The target is a GIY-YIG domain-containing protein from Alphaproteobacteria.

Target sequence: MKTTIEKTSDLPNLPGAYALVMDLLAPLALPNGERLAPGLYVYAGSARGPGGIRARCGRHVKSAKSVRWHIDRLTNAAGVRAVAAFPDGTECAIADHLIADHGAETPVPGFGSSDCRHCLSHLLKLPAAFDVTGAADLIATACGGSESVIWRCPPTPG

Starting nanobody, numbered sequentially along the chain: QVQLVESGGGSVQAGGSLRLSCAASGVTGPIYQMGWFRQAPGKQREFVAAIATRSGNTYYADSVKGRFTITRDNAKNTMYLQMDSLKPEDTAVYYCNALIRVAPGRTDLYWGQGTQVTVSS

Predicted starting complex, target first:
Amino acid sequence: MKTTIEKTSDLPNLPGAYALVMDLLAPLALPNGERLAPGLYVYAGSARGPGGIRARCGRHVKSAKSVRWHIDRLTNAAGVRAVAAFPDGTECAIADHLIADHGAETPVPGFGSSDCRHCLSHLLKLPAAFDVTGAADLIATACGGSESVIWRCPPTPG
Amino acid sequence: QVQLVESGGGSVQAGGSLRLSCAASGVTGPIYQMGWFRQAPGKQREFVAAIATRSGNTYYADSVKGRFTITRDNAKNTMYLQMDSLKPEDTAVYYCNALIRVAPGRTDLYWGQGTQVTVSS
């Protein structure tokens, strides 16, 4: 069952997995000399703490955050264009689906996956053929679980 | 059972070259990405290079870009790292890894045992 919501405050207050779409328009330098090229990225994450997916993804969508995690550098630079939430899912299932079935790649192996022995990276770069709308549609089905909730960033006025 | 075996490590003088190999055996599904990491004593393991098998796209850490070249022989499930213009700071144990589909809906990351590279001044 897929549910589209208009506000991030309507994301599930449940533990689970989520995916973020980010459209990076300029190169981004990372710590340790690593660098992200412009392109469409998906971050696959999990939220198991207080407030669950709602709290975690609500933070990701905020602009100009103090950097606490490596992903904050990317969400600050690119913004979050879409969120998919999977209360019964895992971030590794999201990553597997995108890599195996849709040609996603891991240009910065080890990014966000230090606690996962089975994933090369939780940050995935989509093939150049995708645009933001196609990426948002893709993550809505990425986990293949019984339920998903999708939020899309409203278009900028003008 | 999946095994990754590195070879080609050794000692060279600064400015020299080495070629590392990583052979994958026991693989029953597609390999999606192969890569190299390294770890110097007292330091965290760091990314070196990777190759996406379907597209052929290559990725390099800034510290090795222009000096190291990753290639793959698809027919043999073997990956190579050509290391030119070696510097003492390249001294480390080099590990290969591979992202392999092992079952429907399941992709696992495998690591080799490592091979020592030593670059003398």

All structures and binding outcomes described here are computational predictions, and none has been measured.

## Tyrosine at position 109

Leu109Tyr, in the binder's CDR3, ranks far worse than the starting design, which remains the template. The original leucine rests against the target's Leu120, a natural pairing of aliphatic side chains. The mutant cannot be placed on the target with confidence, so its contacts are unknown.

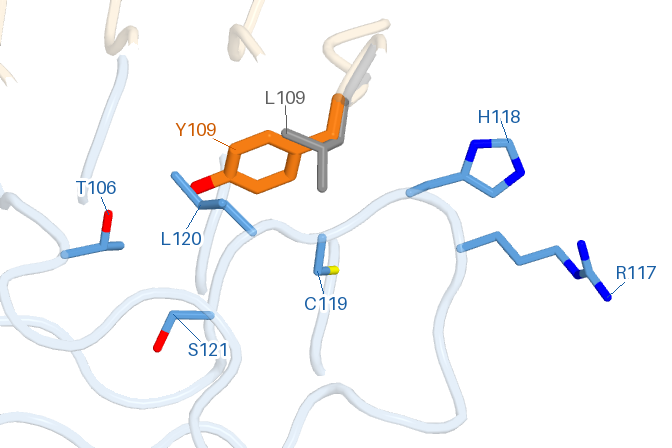
Leu109Tyr laid onto the template's pose near target His118 and Leu120, with the old side chain gray, the new one orange and target residues blue. Here and below, any dashes link polar atoms that lie close in one sampled model; some don't hold up in repeat predictions, and the text doesn't count them.

## Tryptophan at position 109

Leu109Trp also ranks far below the template and is discarded. Again, no reliable binding geometry emerges. Taken together, the two aromatic mutations suggest that the space beside target Leu120 suits a leucine but not a large, rigid ring.

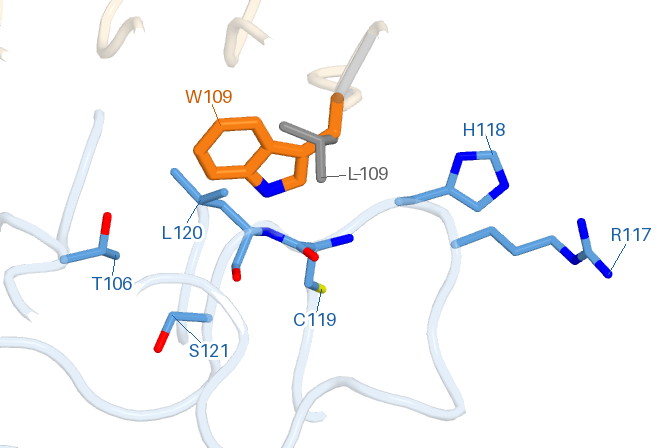
Leu109Trp laid onto the template's pose near target His118, Cys119 and Leu120.

## Asparagine at position 33

Gln33Asn, in CDR1, weakens the modelled interaction and is not kept. Glutamine hydrogen-bonds to the backbone and side chain of target Thr106, whereas asparagine retains only the packing against target Leu120. Being shorter by a methylene, it probably cannot reach the threonine. Binder Thr107 and Asp108 also lose their hydrogen bonds to target Asp96 and His118.

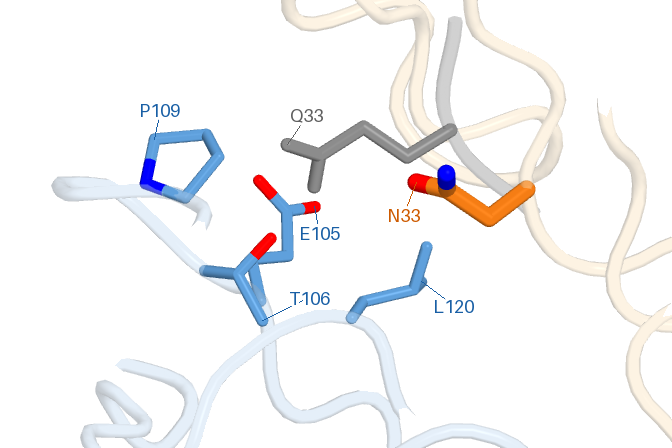
Gln33Asn beside target Thr106 and Leu120.

## Arginine at position 59

With Tyr59Arg, in CDR2, the modelled interaction becomes much weaker, and the template stands. The tyrosine hydrogen-bonds to target Glu105 and lies against Pro107. Arginine could in principle pair with the glutamate, but the mutant has no dependable predicted pose.

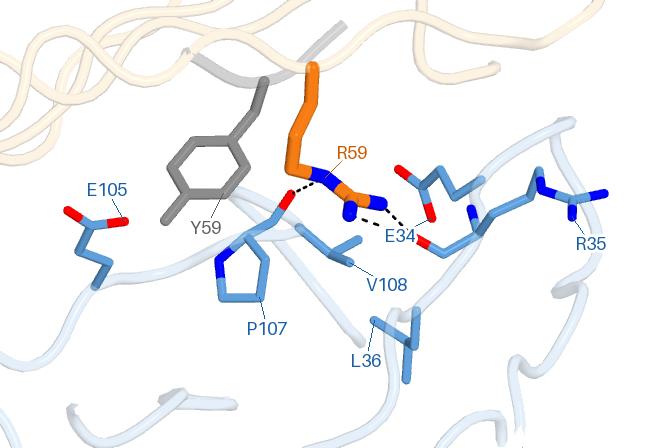
Tyr59Arg near target Arg35, Glu105 and Pro107.

## Threonine at position 59

Tyr59Thr likewise ranks far worse and is dropped. Its placement is too uncertain to assign contacts. Threonine offers a hydroxyl, as tyrosine does, but has neither the reach nor the flat face that tyrosine presents to target Pro107.

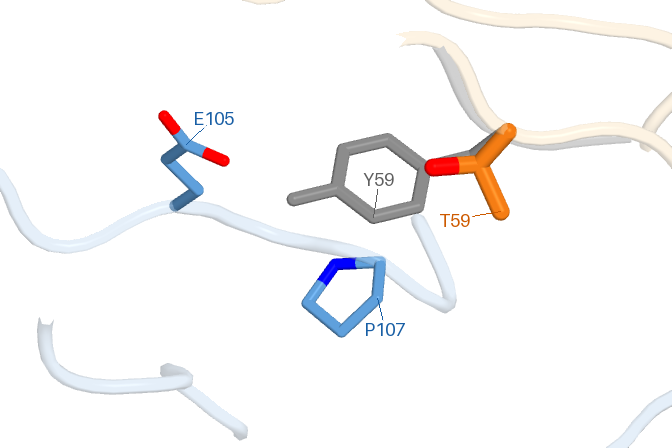
Tyr59Thr laid onto the template's pose beside target Glu105 and Pro107.

## Asparagine at position 108

Asp108Asn, in CDR3, strengthens the modelled interaction and becomes the template. The aspartate hydrogen-bonds to target His118, while the asparagine only grazes it, so direct contacts do not explain the gain. Removing a negative charge may help on a surface that carries the acidic Asp96.

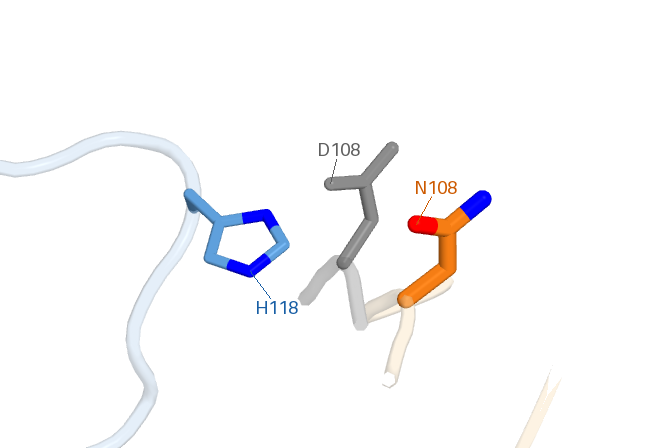
Asp108Asn beside target His118.

## Asparagine at position 54

Arg54Asn, in CDR2, ranks worse than the new template and is set aside. Arginine hydrogen-bonds to the backbone of target Ile99, near the end of a helix, and lies against Gly103. Asparagine holds no lasting contact, presumably because it is too short to span the gap.

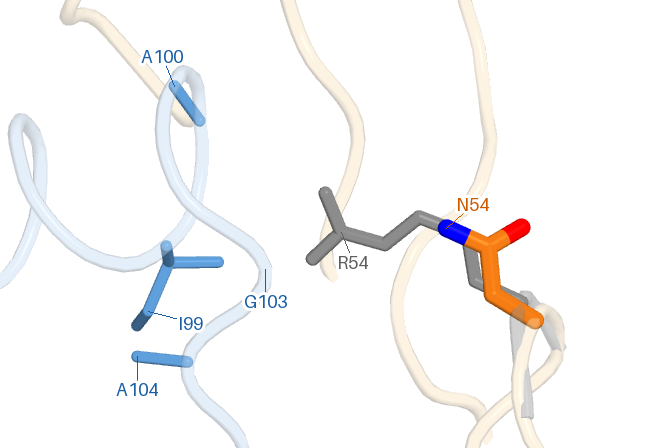
Arg54Asn near target Ile99, Ala100 and Gly103.

## Glycine at position 101

The CDR3 mutant Arg101Gly ranks better, and the mutation joins Asp108Asn in the template. It removes a salt bridge to target Asp101, and the glycine makes no persistent contact of its own. The benefit may be indirect, since glycine could let the loop settle differently. An exposed salt bridge is not necessarily worth preserving.

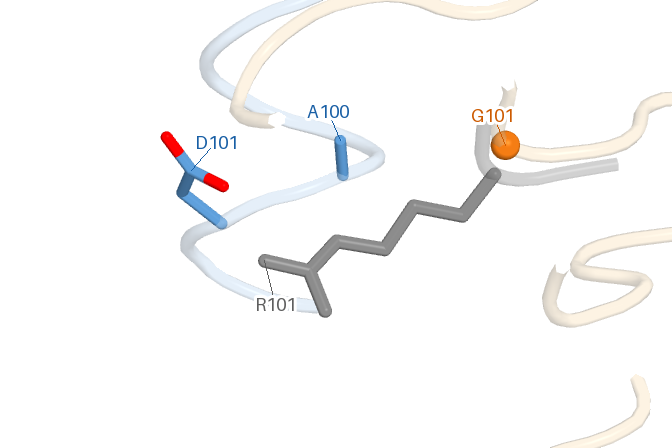
Arg101Gly near target Ala100 and Asp101.

## Tyrosine at position 107

Thr107Tyr, in CDR3, gives a weaker modelled interaction and is not retained. Both residues hydrogen-bond to and press against target Asp96, and tyrosine also reaches target Ile99 and His118. Elsewhere, binder Arg54, Tyr59 and Leu99 gain contacts, while Gln33 leaves target Leu120. These changes do not account for the result, but they show that a broader footprint need not rank higher.

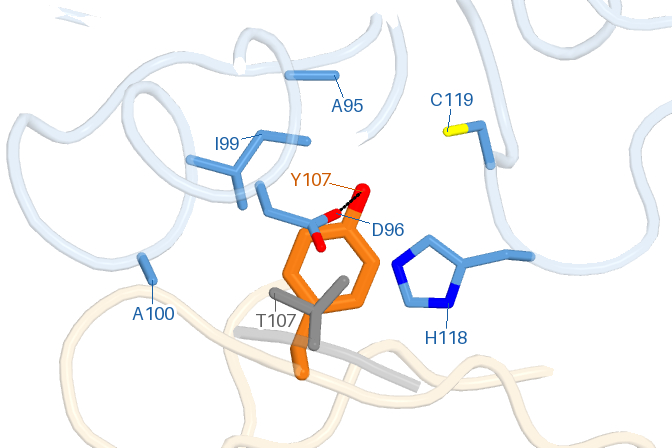
Thr107Tyr among target Asp96, Ile99 and His118.

## Phenylalanine at position 32

Tyr32Phe, in CDR1, leaves the ranking essentially unchanged, so the template keeps tyrosine. Either ring covers target Ile99 and Ala100, and binder Arg54 picks up a contact with target Gly103 in the mutant. The hydroxyl appears dispensable on this nonpolar stretch of helix.

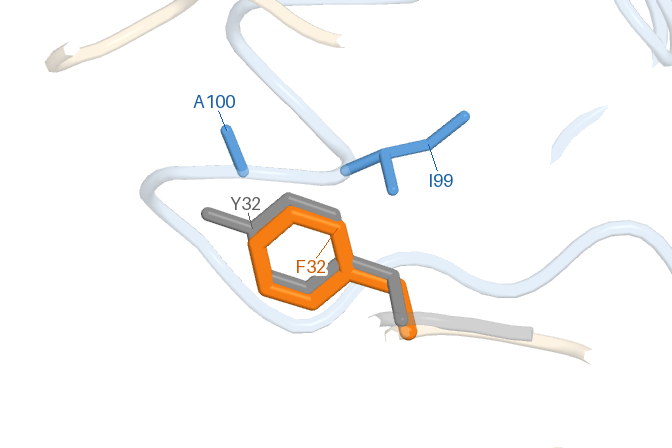
Tyr32Phe against target Ile99 and Ala100.

## Methionine at position 54

The modelled interaction weakens with Arg54Met, which is rejected. The hydrogen bond to the target's Ile99 backbone disappears with nothing stable in its place, and binder Gln33 loses touch with target Leu120. Methionine is long but cannot donate a side-chain hydrogen bond, while asparagine is a donor but short. The position therefore seems to need both properties.

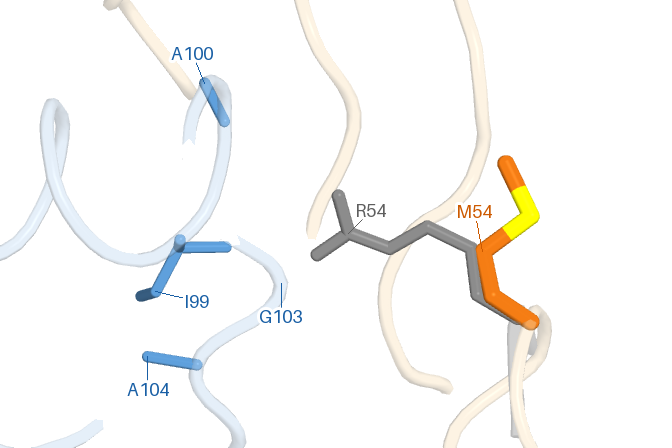
Arg54Met near target Ile99, Ala100 and Gly103.

## Lysine at position 57

Asn57Lys, in CDR2, ranks worse and is not carried forward. Asparagine hydrogen-bonds to target Glu105. Lysine might seem a good partner for that acid, yet it ends up close to the target's Lys125. The lost bond and repulsion between like charges probably outweigh the contact that binder Arg54 gains with target Gly103.

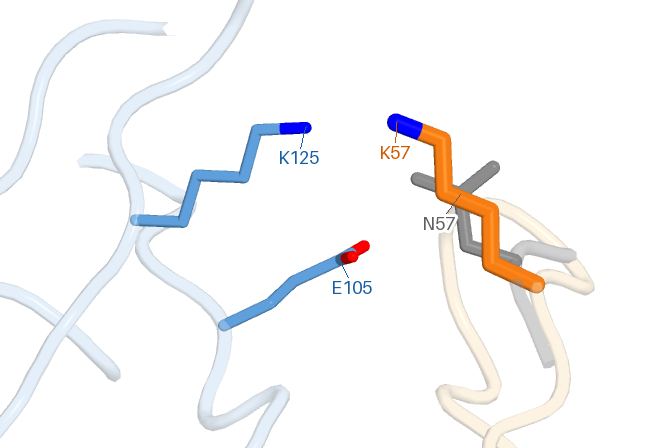
Asn57Lys near target Glu105 and Lys125.

## Phenylalanine at position 57

Asn57Phe makes the modelled interaction far weaker, leaving the template as it is. The hydrogen bond to target Glu105 gives way to only a glancing contact. A nonpolar ring has no donor to offer the carboxylate, which plausibly contributes to the large loss.

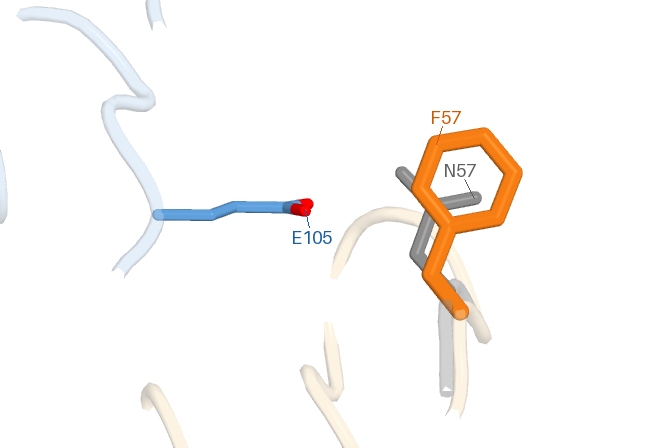
Asn57Phe beside target Glu105.

## Phenylalanine at position 59

Tyr59Phe ranks about level with the template, which retains tyrosine. Phenylalanine gives up the hydrogen bond to target Glu105 but stays against Pro107 and also meets Thr106. Given the results for arginine and threonine, the aromatic ring appears to matter much more than the hydroxyl.

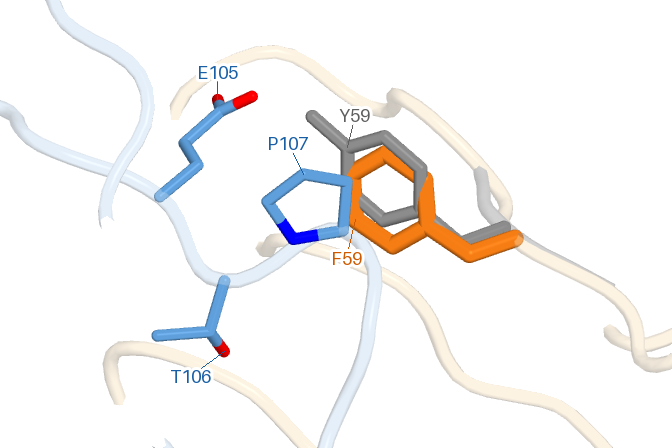
Tyr59Phe beside target Glu105, Thr106 and Pro107.

## Isoleucine at position 99

With Leu99Ile, in CDR3, the modelled interaction gets stronger, and this mutant becomes the template. The binder's leucine contacts the target's Ile99, whereas its isoleucine reaches target Leu120 as well. Framework Trp111 also comes to rest on that leucine, while binder Gln33 loses contact with it. Moving the side-chain branch closer to the backbone seems to improve the hydrophobic fit without adding volume.

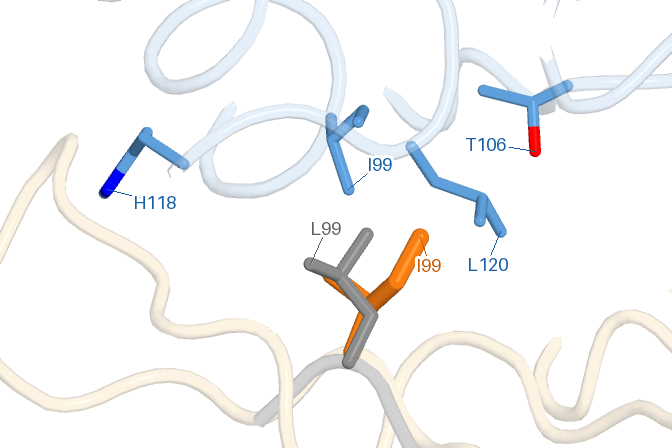
Binder mutation Leu99Ile near target Ile99 and Leu120.

## Arginine at position 55

Ser55Arg, in CDR2, makes no appreciable difference to the ranking and is not adopted. Serine hydrogen-bonds to target Glu105. Arginine forms a salt bridge with it, lies against Glu105 and Pro127, and hydrogen-bonds to the Gly103 backbone, while binder Asn57 adds packing on Glu105. The cost of ordering and desolvating a long, charged side chain may cancel these gains.

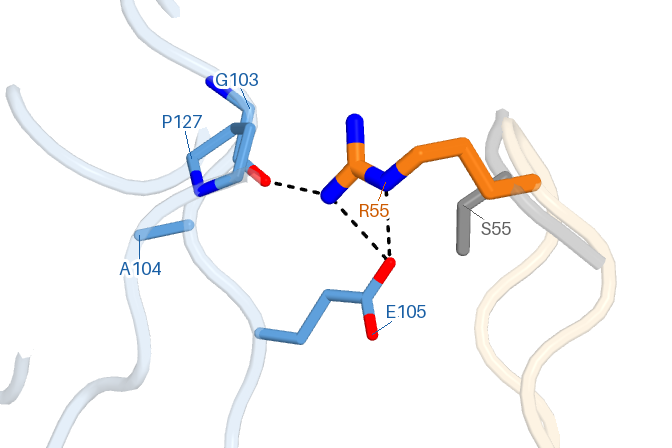
Ser55Arg among target Gly103, Glu105 and Pro127.

## Histidine at position 57

Asn57His ranks much the same as the template, so asparagine stays. Histidine preserves the hydrogen bond to target Glu105 and also leans against that residue. The contrast with phenylalanine and lysine suggests that a ring is acceptable here, provided it engages the glutamate and carries no fixed positive charge toward target Lys125.

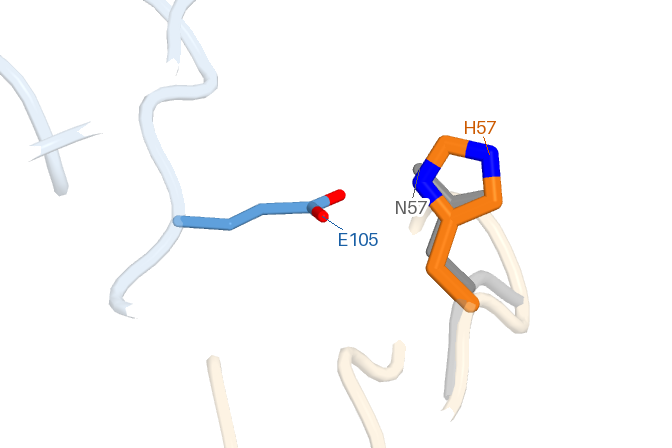
Asn57His beside target Glu105.

## What the target favors

The best design overall is Leu99Ile/Arg101Gly/Asp108Asn, which ranks far better than the starting nanobody and has a confidently predicted interface. All of its mutations lie in CDR3.

Final sequence: QVQLVESGGGSVQAGGSLRLSCAASGVTGPIYQMGWFRQAPGKQREFVAAIATRSGNTYYADSVKGRFTITRDNAKNTMYLQMDSLKPEDTAVYYCNAIIGVAPGRTNLYWGQGTQVTVSS

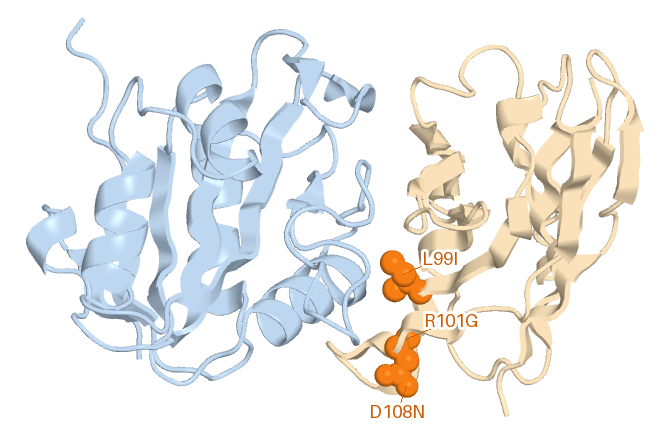
The final complex, with the target pale blue, the binder pale orange and the side chains of Leu99Ile/Arg101Gly/Asp108Asn as orange spheres.

The predictions favor close hydrophobic packing around target Ile99, Ala100 and Leu120. The binder supplies this with an aromatic ring at position 32, isoleucine at 99 and leucine at 109. Framework Phe37 and Trp111 also meet target Leu120, and Phe37 and Phe47 cover target Pro109, although these framework residues are not tested by mutation.

Along the target loop from Glu105 to Pro107, the predictions favor polar groups of the right reach beside an aromatic ring. Binder Gln33 bonds to Thr106, serine or arginine at 55 and asparagine or histidine at 57 engage Glu105, and tyrosine or phenylalanine at 59 covers Pro107. Position 54 does best with arginine, a long donor that reaches the backbone of target Ile99 and Ala100.

In CDR3, the predicted preference is for glycine at 101, threonine at 107 and neutral asparagine at 108. In the final model, binder Gly105 bonds through its backbone to target Asp101, Arg106 forms a salt bridge with target Asp96, and Thr107 bonds to target Asp96 and His118.

The predictions disfavor large aromatic residues at binder positions 107 and 109, a shorter amide at 33, asparagine or methionine at 54, lysine or phenylalanine at 57, and loss of the ring at 59. They also give no reason to add contacts or salt bridges for their own sake.